The target is the SKP1-like protein from Arachis.

Target sequence: MDKWPSSNLMGSPLKKIMLCSSEKEIFSVEEQVMVQHSVIINNMIEDGSYNHEESKIPLDCVDSKTLKKVIDYCTHHTHHHNDNQEDLEAWDAQFLNVDSNGLYDLLMAANYLEIRNLLDLIYGTIKNMIKGKKIDEIRRIFNIKDHGFTPEEEEQNRKEYPHFY

Starting binder sequence: MSEKERKEKIKFYTEFFLDIIERFLEKGKTLESAMKVIDELMDLLDEDIKEETLKQVKKKGKKLEKKVIKKLKKKKK

The predicted pose of the binder on its target:
Amino acid sequence: MDKWPSSNLMGSPLKKIMLCSSEKEIFSVEEQVMVQHSVIINNMIEDGSYNHEESKIPLDCVDSKTLKKVIDYCTHHTHHHNDNQEDLEAWDAQFLNVDSNGLYDLLMAANYLEIRNLLDLIYGTIKNMIKGKKIDEIRRIFNIKDHGFTPEEEEQNRKEYPHFY
Amino acid sequence: MSEKERKEKIKFYTEFFLDIIERFLEKGKTLESAMKVIDELMDLLDEDIKEETLKQVKKKGKKLEKKVIKKLKKKKK
């Protein structure tokens, strides 16, 4: 099967699918865009686990805001894959110019949908945000809660880990 | 690195990964899905702290899972 735009140019219909967010909002997107990037959506279509006439795929664990961003990523990388590496990297950097909550929402969605390229991009971004920084700075960047032990849990850990420091 | 530094790094990365777990659970994701992400991030850690950090994350992650599930049930009421 030819994966290039020439398939589209030879009059193959651009089939649409509908993605249904956790808020039940419907997003119409080219099937090719999602199948090319999401293993999960590709498997759903290949297994016939959705109604072809309606072409609805429920994504109950992805909210609308995050799904829009996922679709934007997949759409851009489908239609601009011929861009030079520097332009793609610049777009990706701007795309991930989000706060830590947005970054984690994207991570969770990319993990669920098995979008490897987006996952790798997010992992690399997290690693770069941490690399070479002091612990206090990382806590601010990610707004990390103190998951320290309750007094009872701290007492138990001292008993389990009697280090000589 | 010193044993004090090792313990501080283990504590920090345990907290960092527990925050990821909590975020996943609050969004209805599973502990298993959060652990896949944590496994991908393990090369952030010095090799000599990975095993103990992962042990702590798994142990405390199960406790955190129970706390978050209980918290979410209270919110629905």

All structures and binding effects described here, however plausible, are computed rather than measured.

## Variant 1

What does L44V do in the binder's second helix?

Prediction: The variant is predicted to bind more tightly and becomes the working design. Like leucine, valine rests against target Lys127 and Ile130. Binder Glu40 gains a backbone hydrogen bond to target Lys127, though binder Lys29 and Val37 lose some contacts. The shorter hydrophobic side chain may let this helix sit closer.

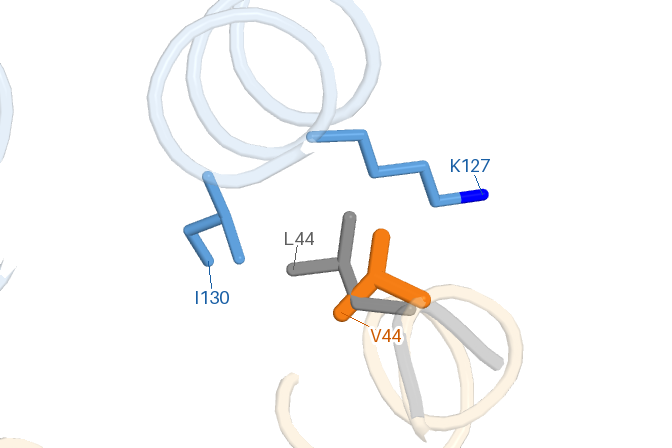
L44V beside target Lys127 and Ile130, with the old side chain gray, the new one orange and target residues blue. Dashes in these pictures mark polar contacts in a single prediction; the text counts only contacts that most of the models share.

## Variant 2

How does E15D, in the first helix, affect binding?

Prediction: Predicted binding is essentially unchanged, so Glu15 stays. Glutamate lies against target His147 and hydrogen-bonds to its backbone, while the shorter aspartate finds no lasting partner. These contacts appear dispensable.

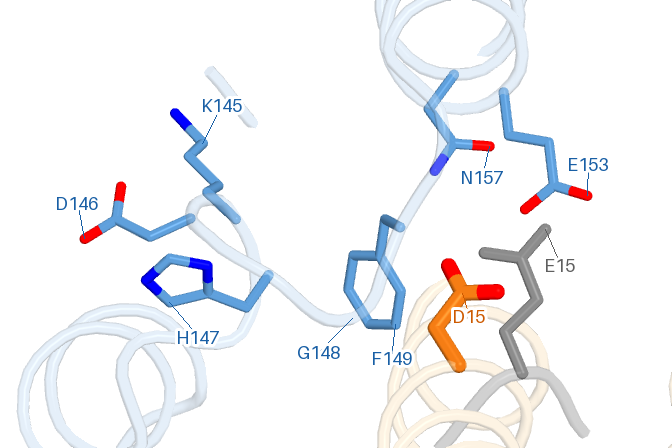
E15D near target Asp146, His147 and Phe149.

## Variant 3

What follows from F16W, which enlarges an aromatic residue in the first helix?

Prediction: Predicted affinity holds about level, and Phe16 is kept. Tryptophan retains phenylalanine's contacts with target Ile130, Phe142 and Ile144, reaches Ile126 and hydrogen-bonds to Tyr104. This hydrophobic patch seems to accept the larger ring without rewarding it.

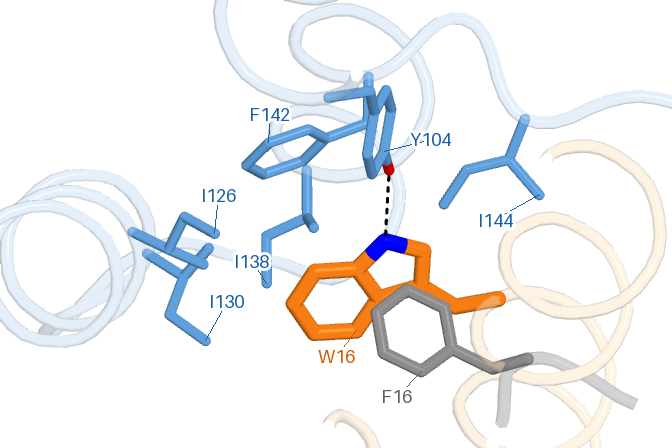
F16W among target Tyr104, Ile126, Ile130, Phe142 and Ile144.

## Variant 4

What if the same position takes a positive charge, with F16K?

Prediction: Predicted affinity falls sharply, and Phe16 remains. Lysine keeps none of the ring's contacts, the binder shifts position, and binder Phe12 loses its contact with target Ile144. Since both aromatic residues are accepted, the likely problem is replacing a hydrophobic anchor with a charge that is costly to bury.

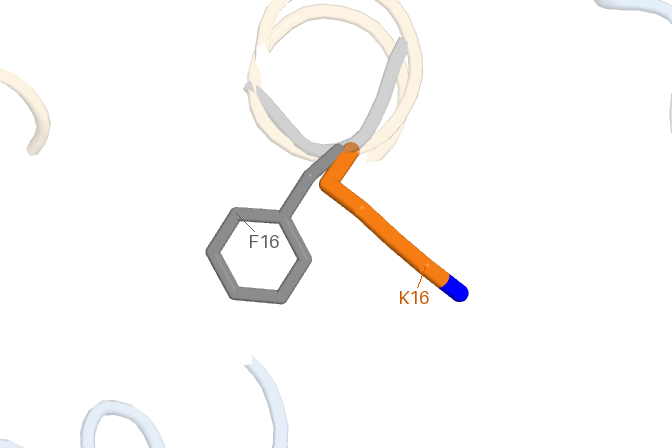
F16K, with the old binder laid onto the new pose and no target residue close enough to draw.

## Variant 5

How does E40F fare in the second helix?

Prediction: The variant is predicted to bind more weakly and is set aside. Phenylalanine preserves both glutamate's contact with target Tyr123 and its backbone hydrogen bond to Lys127, so the contacts do not explain the decline. The bulky ring may fit poorly.

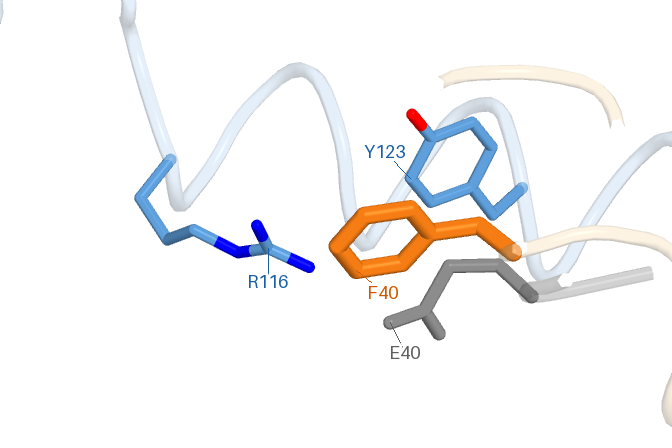
E40F near target Arg116 and Tyr123.

## Variant 6

What comes of E5R, a charge reversal early in the first helix?

Prediction: There is no clear change in predicted affinity, and Glu5 stays. Neither side chain touches the target consistently, which may be why the sign of the charge matters little.

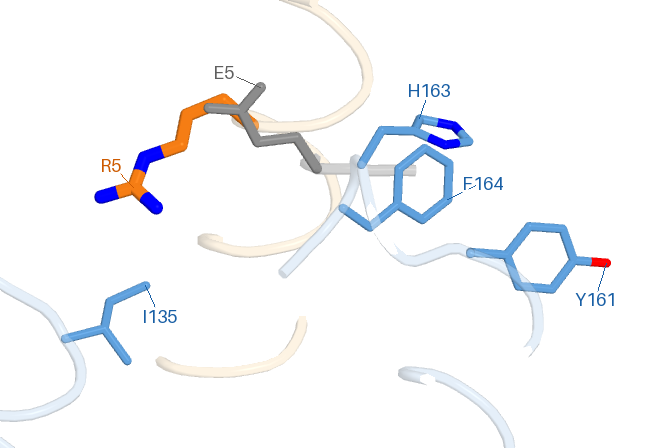
E5R with target Ile135, Tyr161, His163 and Phe164.

## Variant 7

What is the effect of K4V, one position earlier?

Prediction: Predicted binding is about the same, so Lys4 is retained. Lysine's salt bridge to target Glu160 gives way to a valine contact with Tyr161, and binder Glu8 meets target Phe164. Trading a charge pair for nonpolar contact seems an even exchange here.

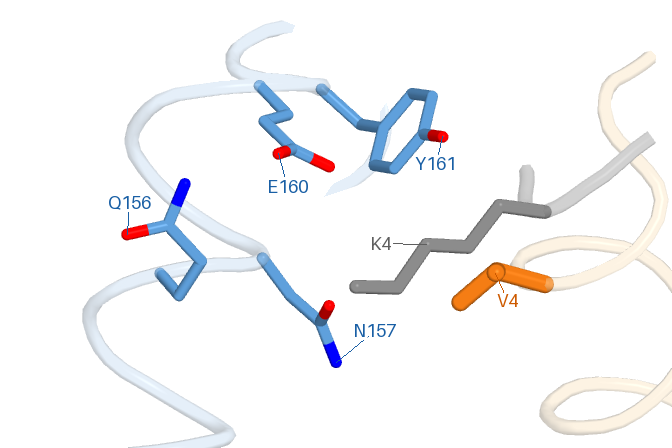
K4V near target Glu160 and Tyr161.

## Variant 8

How does the binder respond to a large ring at position 5, with E5W?

Prediction: Predicted affinity is lower, and the replacement is dropped. Where glutamate had no regular partner, tryptophan lies against target Tyr161 and Phe164 and forms a backbone hydrogen bond to Tyr161. The contacts leave the loss unexplained, a reminder that touching more of the target need not help.

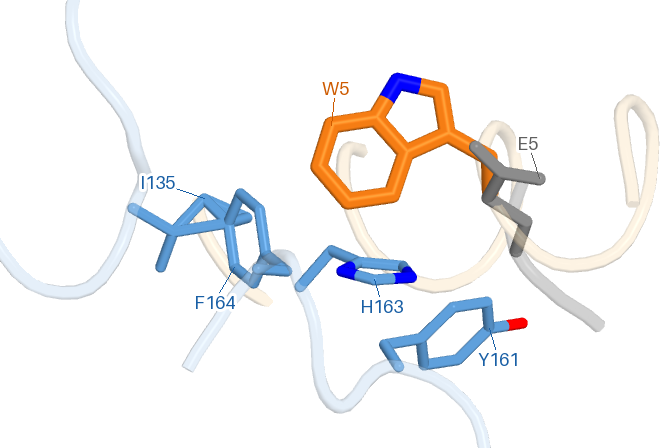
E5W with target Tyr161, His163 and Phe164.

## Variant 9

What does E40V do in the second helix?

Prediction: Predicted binding is effectively unchanged, and Glu40 stays. Valine still meets target Tyr123 but loses the backbone hydrogen bond to Lys127. Neither that bond nor the negative charge appears essential, so phenylalanine's drawback was more plausibly its size or shape.

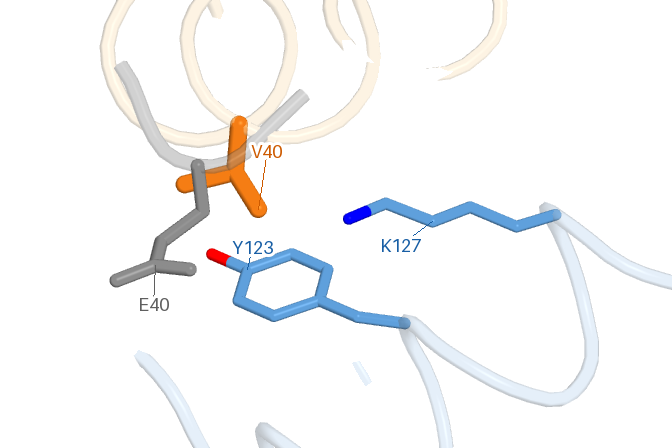
E40V beside target Tyr123 and Lys127.

## Variant 10

What happens with K29L, in the loop between the binder's first two helices?

Prediction: Predicted affinity rises, and L44V/K29L becomes the working design. Lysine only grazes target Cys61, Met108 and Tyr112, whereas leucine settles against them. An uncharged, branched side chain probably suits this largely nonpolar surface better. Binder Val37 also regains target Leu107, but it did so in several variants that brought no benefit.

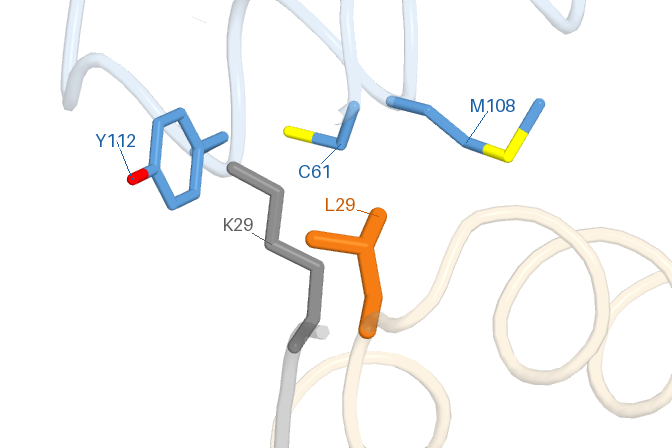
K29L with target Cys61, Met108 and Tyr112.

## Variant 11

How does E15D behave in this new background?

Prediction: Predicted affinity again changes little, and Glu15 is kept. Here glutamate forms a salt bridge with target Arg139. Aspartate instead touches His147, hydrogen-bonds to its backbone and sits against the like-charged Asp146. Binder Lys11 gains a salt bridge to target Asp146, while binder Glu22 loses its hydrogen bond to target His147. These polar changes may roughly cancel.

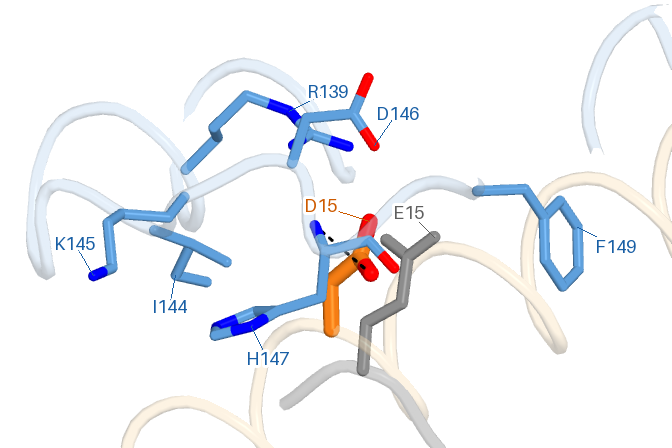
E15D near target Arg139, Asp146 and His147.

## Variant 12

What does F24H bring to the first helix?

Prediction: Predicted binding is much the same, so Phe24 stays. Phenylalanine touches target Met108 and Asn111, but the smaller, more polar histidine keeps only Met108. New polar links may compensate, including a salt bridge from binder Lys27 to target Asp105 and a backbone hydrogen bond between binder Ser33 and target Asn111.

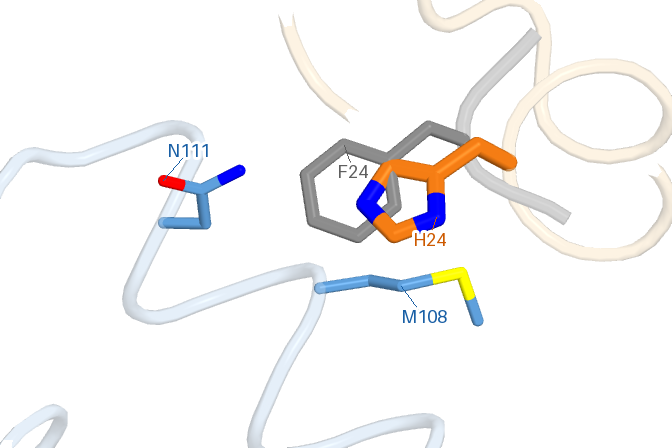
F24H beside target Met108 and Asn111.

## Variant 13

What results from K60Q, which removes a charge in the third helix?

Prediction: Predicted affinity is largely unaffected, and Lys60 remains. Lysine has no persistent target partner, and glutamine merely brushes target Phe149, Asn157 and Tyr161. The position seems peripheral to the interface.

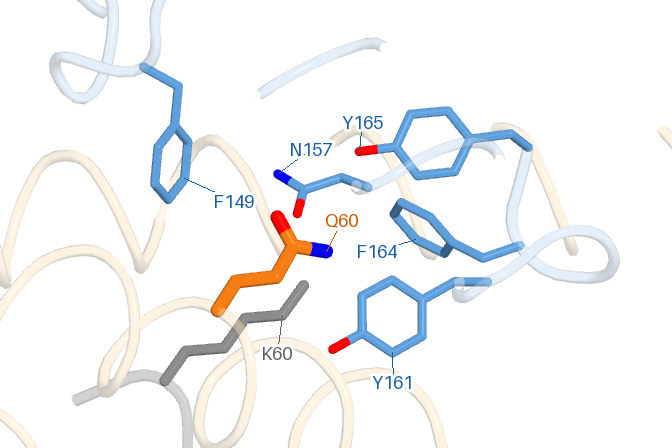
K60Q near target Phe149, Asn157 and Tyr161.

## Variant 14

How does R23I, in the first helix, affect the complex?

Prediction: Predicted binding is greatly reduced, and Arg23 is kept. Arginine hydrogen-bonds to target Asn101 while lying along Tyr104 and Met108. With isoleucine, the binder cannot be placed reliably, so its new contacts are unknown. Arginine's long chain and polar tip probably both matter, although this replacement cannot separate them.

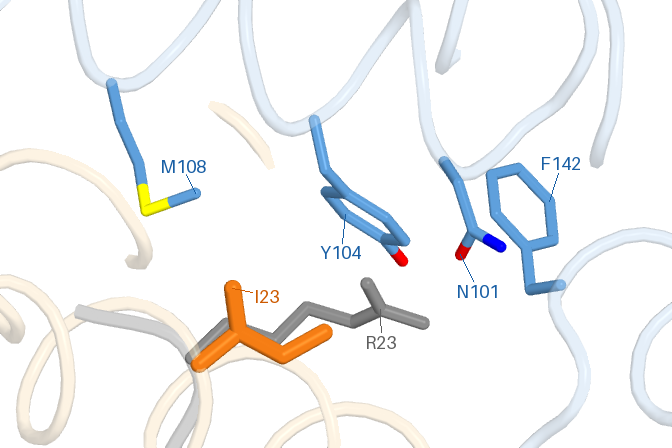
R23I laid onto the earlier design's pose, with target Asn101, Tyr104 and Met108.

## Variant 15

What is the result of F12L in the first helix?

Prediction: Predicted affinity stays about level, and Phe12 is retained. Leucine keeps the ring's contacts with target Ile135, Ile138 and Arg139 but no longer reaches Ile144. A smaller hydrophobic side chain apparently covers enough of this patch.

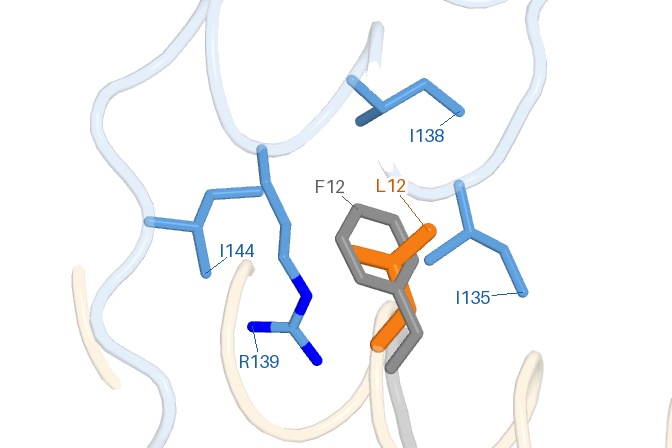
F12L among target Ile135, Ile138, Arg139 and Ile144.

## What the predictions favor

The best design overall is L44V/K29L. It is predicted to bind much more tightly than the starting binder, and its interface is modelled with confidence.

Final sequence: MSEKERKEKIKFYTEFFLDIIERFLEKGLTLESAMKVIDELMDVLDEDIKEETLKQVKKKGKKLEKKVIKKLKKKKK

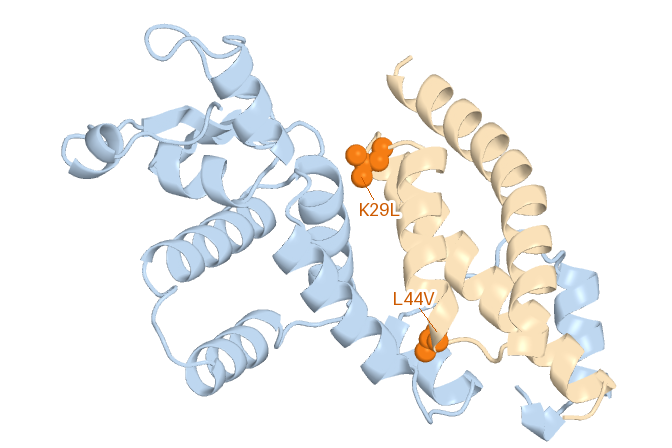
The final complex, with the target pale blue, the binder pale orange and the side chains that differ from the start as orange spheres.

The predictions favor two anchors in the binder's first helix: an aromatic residue at position 16 against target Ile130, Phe142 and Ile144, and arginine at 23, reaching target Asn101 across Tyr104. Around them, they favor leucine at loop position 29 against target Cys61, Met108 and Tyr112, and compact valine at 44 against target Lys127 and Ile130.

Other binder positions allow some choice: phenylalanine or leucine at 12, phenylalanine or histidine at 24, either acidic residue at 15, and glutamate or valine at 40. The replacements tried at 4 and 60 matter little. The changes to avoid are lysine at 16, isoleucine at 23 and, with smaller predicted penalties, phenylalanine at 40 and tryptophan at 5.